# Substitutions in an antibody Fv against a Paracoccaceae aldehyde-activating protein

The target, aldehyde-activating protein: MAASCLCGACRFTLPGPAGEITACHCHQCRSLSGHYSASFDVEEAAVEWLSRDGLAEYRTKGGGVRGFCNGCGSSLWFRAADGGFSVEAGAVDGPTGGRLAGHIFVAEKGRYYAIDDGLPQVPGWE

The starting Fv: VH: EVTLKESGPALVKPTQTLTLTCTFSGFKFLSKRAFIGWIRQPPGKALEWLANIYSSDKKKYNPSLKNRLTISKDTSKNQVVLTMTNMDPVDTATYYCARQILFSFTVWGQGTMVTVSS VL: DIQMTQSPSSLSASVGDRVTITCLASEDINNVLAWYQQKPGKAPKLLIYAAPNLDSGVPSRFSGSGSGTDYTLTISSLQPEDFATYYCQQDYTGLITFGGGTKVEIK

Here is the predicted structure of the unmutated complex.
Amino acid sequence: MAASCLCGACRFTLPGPAGEITACHCHQCRSLSGHYSASFDVEEAAVEWLSRDGLAEYRTKGGGVRGFCNGCGSSLWFRAADGGFSVEAGAVDGPTGGRLAGHIFVAEKGRYYAIDDGLPQVPGWE
Amino acid sequence: EVTLKESGPALVKPTQTLTLTCTFSGFKFLSKRAFIGWIRQPPGKALEWLANIYSSDKKKYNPSLKNRLTISKDTSKNQVVLTMTNMDPVDTATYYCARQILFSFTVWGQGTMVTVSS
Amino acid sequence: DIQMTQSPSSLSASVGDRVTITCLASEDINNVLAWYQQKPGKAPKLLIYAAPNLDSGVPSRFSGSGSGTDYTLTISSLQPEDFATYYCQQDYTGLITFGGGTKVEIK
Repeated sequence: MAASCLCGACRFTLPGPAGEITACHCHQCRSLSGHYSASFDVEEAAVEWLSRDGLAEYRTKGGGVRGFCNGCGSSLWFRAADGGFSVEAGAVDGPTGGRLAGHIFVAEKGRYYAIDDGLPQVPGWE
Repeated sequence: EVTLKESGPALVKPTQTLTLTCTFSGFKFLSKRAFIGWIRQPPGKALEWLANIYSSDKKKYNPSLKNRLTISKDTSKNQVVLTMTNMDPVDTATYYCARQILFSFTVWGQGTMVTVSS
Repeated sequence: DIQMTQSPSSLSASVGDRVTITCLASEDINNVLAWYQQKPGKAPKLLIYAAPNLDSGVPSRFSGSGSGTDYTLTISSLQPEDFATYYCQQDYTGLITFGGGTKVEIK
């Protein structure tokens, strides 16, 4: 699968299909993504970069790292402190081969929207 | 082709510690969406969840049993280990390990019967 | 702890019957509910996840419904292979509980 930021400065490929996509409603994810984050797990070693020209990183207080484009602001990936790696479903240029499967950190959900898709909702995660 | 297999003693004496090993294959234990859990079932009785372990090494235990349970993993060996202390005849059950994806146990081991008696 | 009250504990039915099994959660679990089938001497098998979704390869005569605290498994036309024990399961807080089970027997 091909993935990129809006302006094209960050471009990479990753194995598919995405599998189960998880919506995270925590404050960090909402702040960084402009809504909730919808992501899926990827082996980081299987990611092949075509261009990193705009790639920037933000280290979170929990020791995780968020990848984004510093030119257009697109949120791209997250590396957890334990080494888990995930990619934003919205960064994939074509079909992901996956579907939204559930909502986590719903206790931190924004008050401006409802979740009414019938998918499972949990107040936290892990 | 995800598989899990339980191994351990078939017979344990009261007060002894039970150690069970779950050996798995066909998936990597690096996902925050996939867990290994232990569930038991006494003969003719309902399923009872015991513990989960996450790729982050975070652990959750059944609150009624948490003082007796320890779960650990060795990802280099594709193994998860459950230890249950102070076994009693009421703990006689089939013990399963299972892979949980998000909220559901998608693949189960065949189970191992553990009898607690003198 | 979230208790799951499953009913009935057993039922007898004939091939072709419509069967309904219910689970009541002690508090709202927001569709974090699964259903399992277990045949004698076998491990449980996932039927339904996330309240209404059939697992891969599960026949369409099985359906799940409900929300909040009230959830239902329905078998629209019972087949000989459906005689088994059924369990519901919640994972709303990460502290998993199962229902007491429903044994479906041949009449």

The site combines a strand surface around target T22, S39 and D41 with the loop running from G118 to E126. The heavy chain meets the strands and target W125 and E126, while the light chain lies along target G118 to P123. Numbering is sequential along each chain and follows no antibody scheme.

All structures and binding changes here are computed, not measured. Each design is made from the best one so far, the parent sequence.

## 1. Heavy R33D and heavy L102T

In CDR-H1, R33 forms a salt bridge with target D41 and hydrogen-bonds to T22 and S39. In CDR-H3, L102 rests against target E20, A101 and W125. The double variant's predicted affinity is far lower than the parent sequence's, and no reliable pose emerges. An aspartate facing target D41 is a plausible cause, but the substitutions cannot be separated.

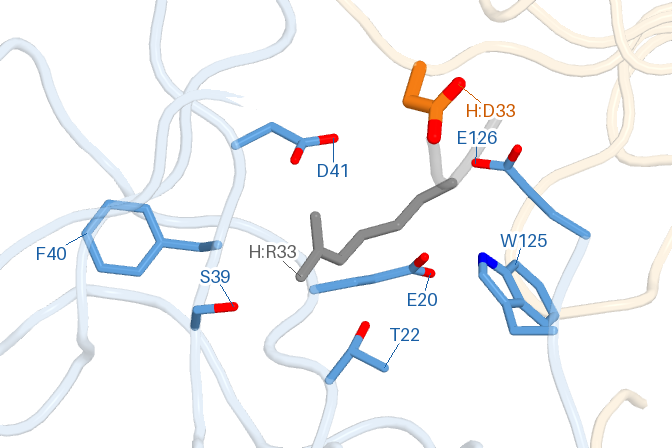
Heavy R33D is laid onto the parent pose near target T22, S39 and D41, with the old side chain gray, the new one orange and target residues blue. Here and below, any dashes link polar atoms that lie close in one sampled model; only those that persist from model to model count as bonds in the text.

## 2. Heavy F103S

F103 in CDR-H3 lies against target P120, V122 and W125. Grafting F103S onto the parent sequence greatly loosens its modelled grip. The pose is uncertain, but serine is probably too small and polar to cover this hydrophobic patch.

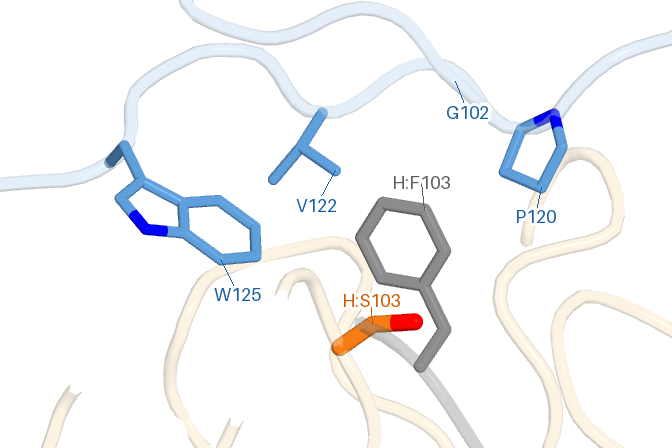
Heavy F103S is shown with target G102, P120, V122 and W125.

## 3. Heavy K28T

K28 in CDR-H1 touches target E43. Placed in the parent sequence, K28T shifts predicted binding sharply for the worse. No dependable pose remains, perhaps because threonine lacks the reach and positive charge that suit a glutamate.

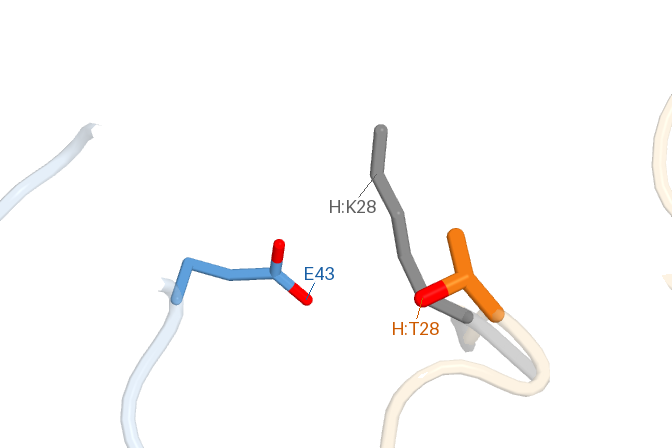
Heavy K28T is shown with target E43.

## 4. Light V32H and light D91K

V32 in CDR-L1 sits against target P120 and V122, and D91 in CDR-L3 just grazes V122. Computed affinity falls far below the parent sequence's, leaving the complex ill defined. Histidine may crowd a snug contact, though the charge reversal could also matter.

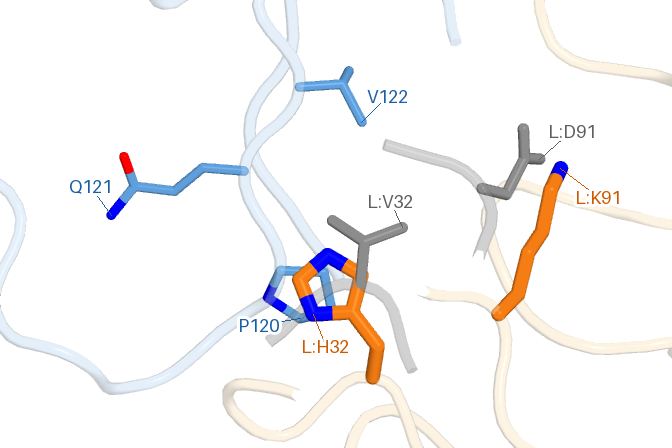
Light V32H and D91K are shown with target P120, Q121 and V122.

## 5. Light Y92P

Y92 in CDR-L3 lies along target Q121, V122 and P123. Introducing Y92P greatly weakens the predicted grip, and the Fv cannot be placed with confidence. Proline removes the aromatic surface and may also distort the loop.

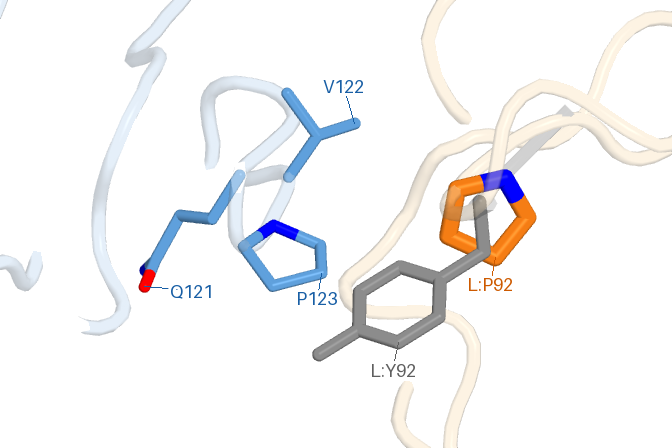
Light Y92P is laid onto the parent pose beside target Q121, V122 and P123.

## 6. Heavy T106R

T106 in CDR-H3 has no consistent target contact. In the parent sequence, T106R shifts predicted binding favorably. Arginine forms a salt bridge with target E20, so its length and charge likely explain the gain. Light Y49 also gains a hydrogen bond to E20, and heavy L30 a backbone one to target G84, while heavy L102 leaves target W125. T106R is carried forward.

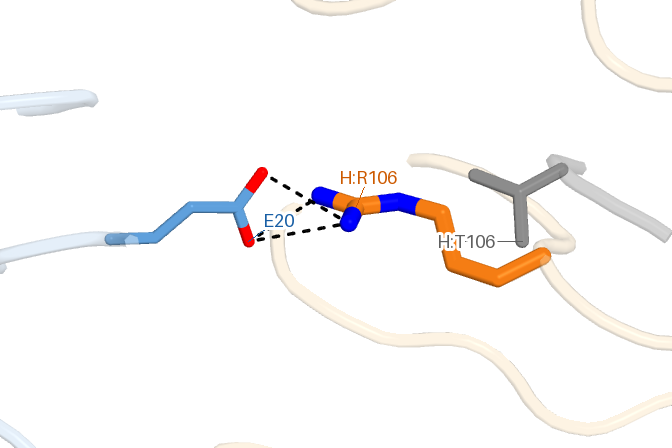
Heavy T106R is shown with target E20.

## 7. Light N30T

N30 in CDR-L1 touches target Q121, and their backbones share a hydrogen bond. The N30T variant's expected affinity is about the same as the parent sequence's. These contacts persist, presumably because backbone pairing asks little of the side chain, although heavy L30 loses its bond to target G84. The parent sequence stays.

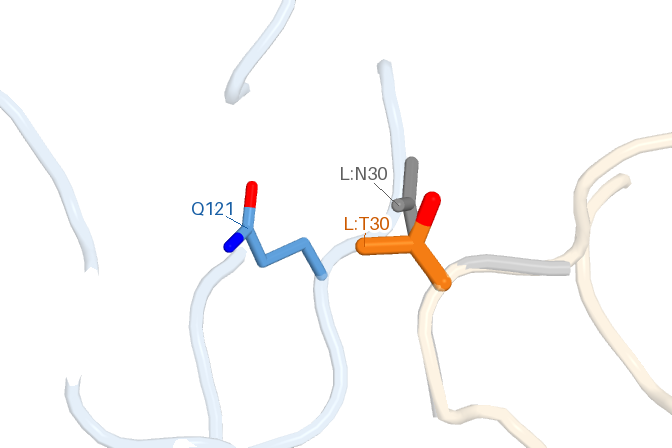
Light N30T is shown with target Q121.

## 8. Light V32M

Light V32 contacts target P120 and V122. Grafting V32M onto the parent sequence loosens its predicted grip severely, with no trustworthy pose. Methionine is also hydrophobic, so the likely problem is size or shape.

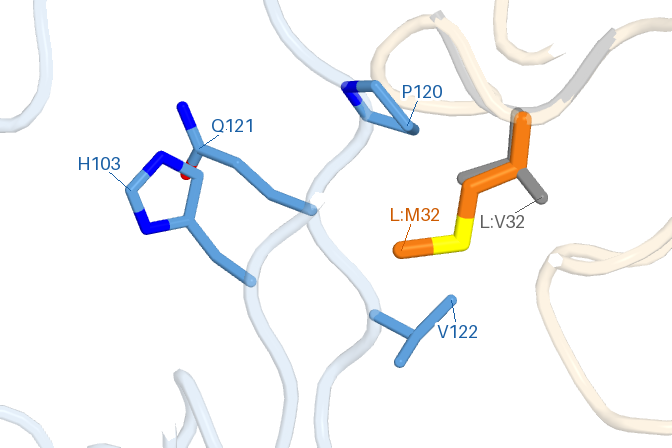
Light V32M is laid onto the parent pose near target H103, P120, Q121 and V122.

## 9. Heavy F29D

F29 in CDR-H1 makes no lasting contact with the target. F29D shifts computed binding very unfavorably and leaves the pose unresolved. Interface contacts do not explain this. The phenylalanine may anchor its loop within the Fv, a role a charged residue would fill poorly.

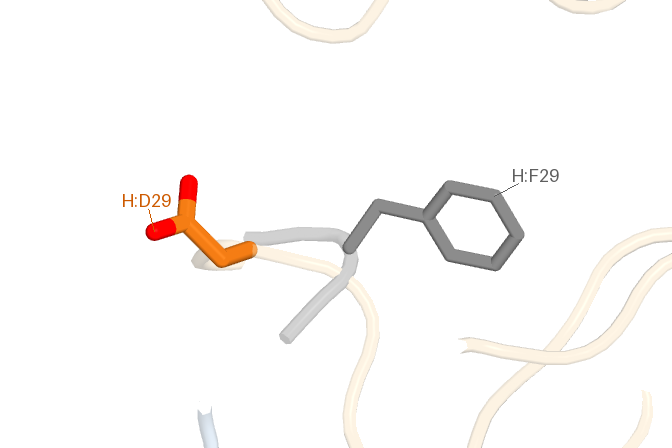
Heavy F29D is laid onto the parent pose, with no target residue close enough to draw.

## 10. Light I29S and light V32L

In CDR-L1, I29 brushes target Q121 and V32 meets target P120 and V122. This design's predicted affinity is far below the parent sequence's, and its placement is uncertain. Leucine may fit badly, serine may undermine the loop's internal packing, or both.

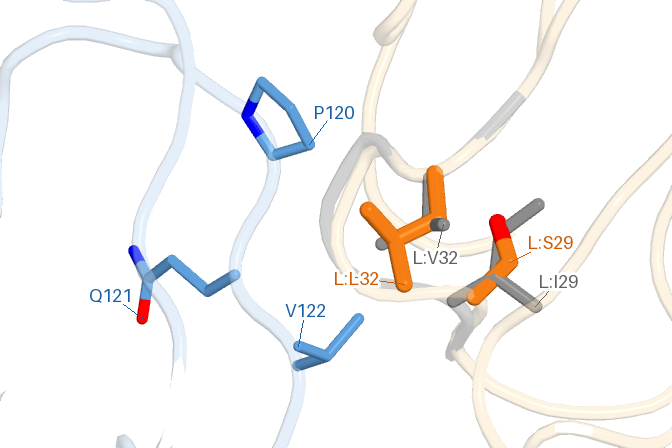
Light I29S and V32L are laid onto the parent pose near target P120, Q121 and V122.

## 11. Heavy S56Y

S56 in CDR-H2 hydrogen-bonds to target E126 and, through its backbone, to target D82. Adding S56Y loosens the modelled grip. Tyrosine keeps the backbone bond and reaches target F78 and A80, but the E126 bond goes, as does one from heavy R33 to target S39. The added packing apparently cannot repay those polar losses.

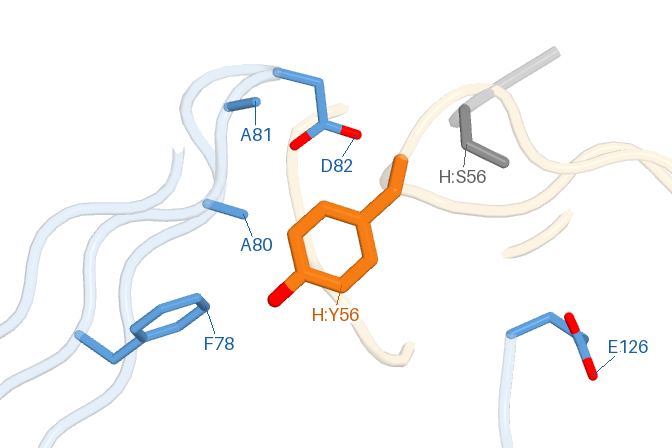
Heavy S56Y is shown with target F78, A80, D82 and E126.

## 12. Heavy K32P and heavy S56N

K32 in CDR-H1 makes a backbone hydrogen bond to target W125, and heavy S56 bonds to target D82 and E126. Together the substitutions shift predicted binding unfavorably. The backbone bonds survive, but asparagine, like tyrosine, misses E126. That shared loss is suggestive, though proline may contribute.

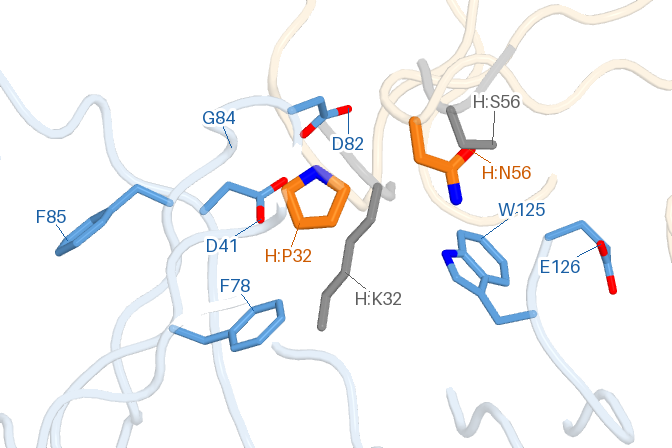
Heavy K32P and S56N are shown with target residues including F78, D82, W125 and E126.

## 13. Light D91V and light Y92V

Light D91 skims target V122, while light Y92 covers V122 and P123. Expected affinity is much lower than the parent sequence's, and no clear pose results. Loss of the aromatic ring would fit Y92P too, but removing the aspartate could share the blame.

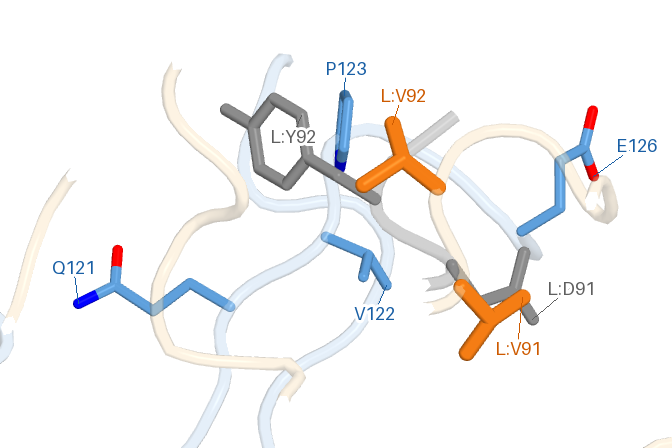
Light D91V and Y92V are shown with target Q121, V122, P123 and E126.

## 14. Heavy L30N and light N30T

Heavy L30 in CDR-H1 touches target G83 and pairs backbones with G84, and light N30 pairs with target Q121. Grafting both substitutions onto the parent sequence improves its predicted grip.

Heavy N30 rests on target G84 without the backbone bond, and light T30 holds Q121 as before. Heavy K32 and Y54 gain contacts with target A80 and W125, respectively. Light N30T alone changes little, so heavy L30N probably drives the gain, perhaps by letting nearby loops resettle. Both are carried forward.

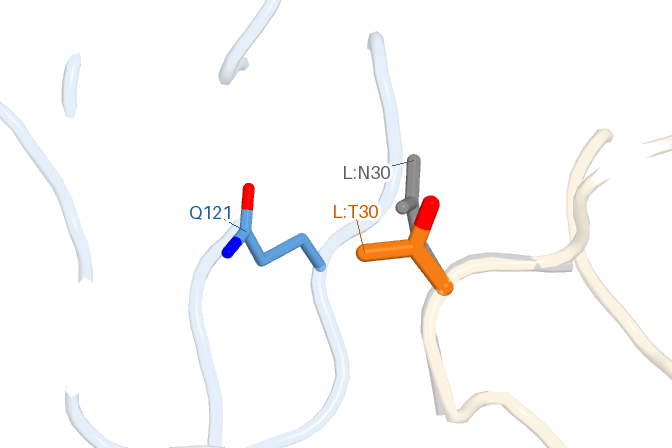
Light N30T is shown with target Q121.

## 15. Heavy R106E

Heavy R106 forms the salt bridge with target E20. Placed in the parent sequence, R106E shifts computed binding for the worse. Like charges now sit close together, which supports a preference for positive charge here. Among other rearrangements, heavy K32, Y54 and S56 lose their respective contacts with target A80, W125 and E126.

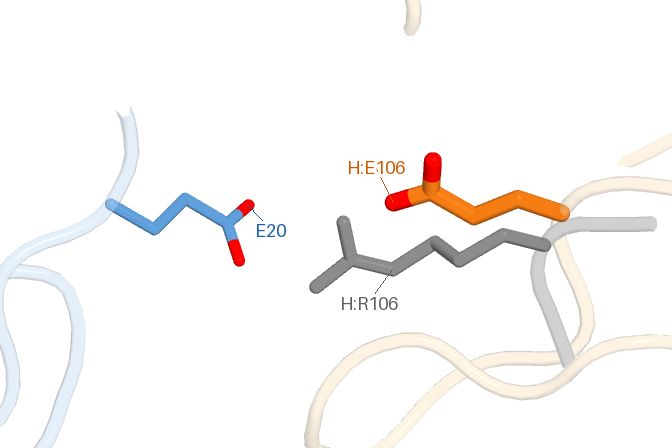
Heavy R106E is shown with target E20.

## 16. Heavy Y54L and light V32K

Y54 in CDR-H2 lies against target W125 and E126, and light V32 against target P120 to V122. Predicted affinity drops far below the parent sequence's, without a reliable pose. Lysine seems ill suited to the close nonpolar contact, but the lost tyrosine ring may also count.

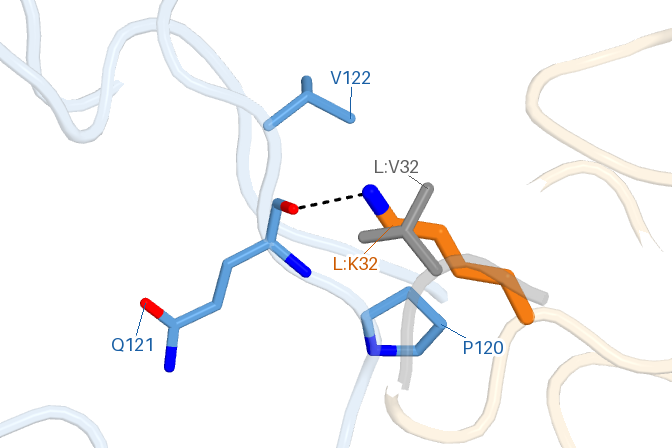
Light V32K is shown with target P120, Q121 and V122.

## 17. Heavy Q100F

Q100 in CDR-H3 has no stable target contact. Grafting Q100F onto the parent sequence tightens its modelled grip. Phenylalanine meets target W125, and packing between these aromatic side chains is the likely benefit. Heavy N30 also gains contact with target D82, heavy L102 with target I104, and light N31 with target P120. Q100F is kept.

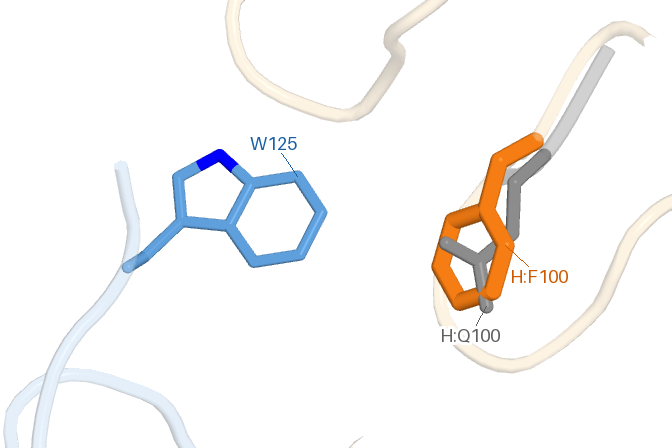
Heavy Q100F is shown with target W125.

## The best design and what the target wants

The best design carries heavy L30N, Q100F and T106R with light N30T. It is predicted to bind far better than the start, through a confidently modelled interface.

Its sequence: VH: EVTLKESGPALVKPTQTLTLTCTFSGFKFNSKRAFIGWIRQPPGKALEWLANIYSSDKKKYNPSLKNRLTISKDTSKNQVVLTMTNMDPVDTATYYCARFILFSFRVWGQGTMVTVSS VL: DIQMTQSPSSLSASVGDRVTITCLASEDITNVLAWYQQKPGKAPKLLIYAAPNLDSGVPSRFSGSGSGTDYTLTISSLQPEDFATYYCQQDYTGLITFGGGTKVEIK

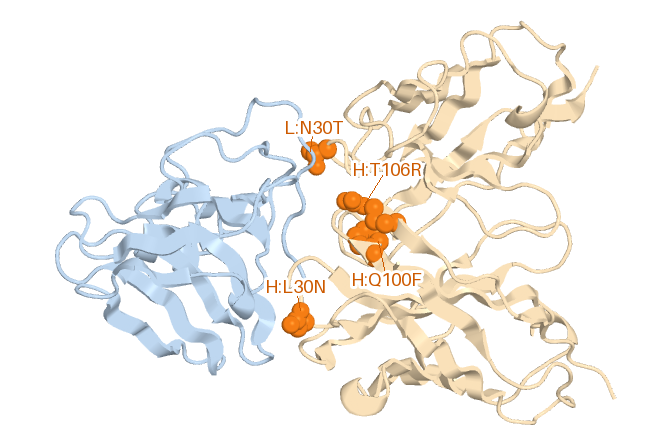
The whole final complex is shown with the target pale blue, the binder pale orange and side chains that differ from the start as orange spheres.

The predictions favor positive side chains opposite the target's acidic residues: heavy R106 at E20, heavy K28 at E43 and probably heavy R33 at D41, though R33 is changed only in a pair. Along the target's P120 to W125 stretch they favor aromatic rings at heavy 100, heavy 103 and light 92, with a compact valine at light 32. They also prefer serine at heavy 56, where it can hydrogen-bond to target E126, and apparently asparagine over leucine at heavy 30. Light 30, which pairs through its backbone, accepts either asparagine or threonine.

The same predictions argue against acidic side chains facing target E20 or D41, larger residues at light 32 or heavy 56, and stripping aromatic rings from the interface. They also favor keeping heavy F29, which appears to matter without steadily touching the target.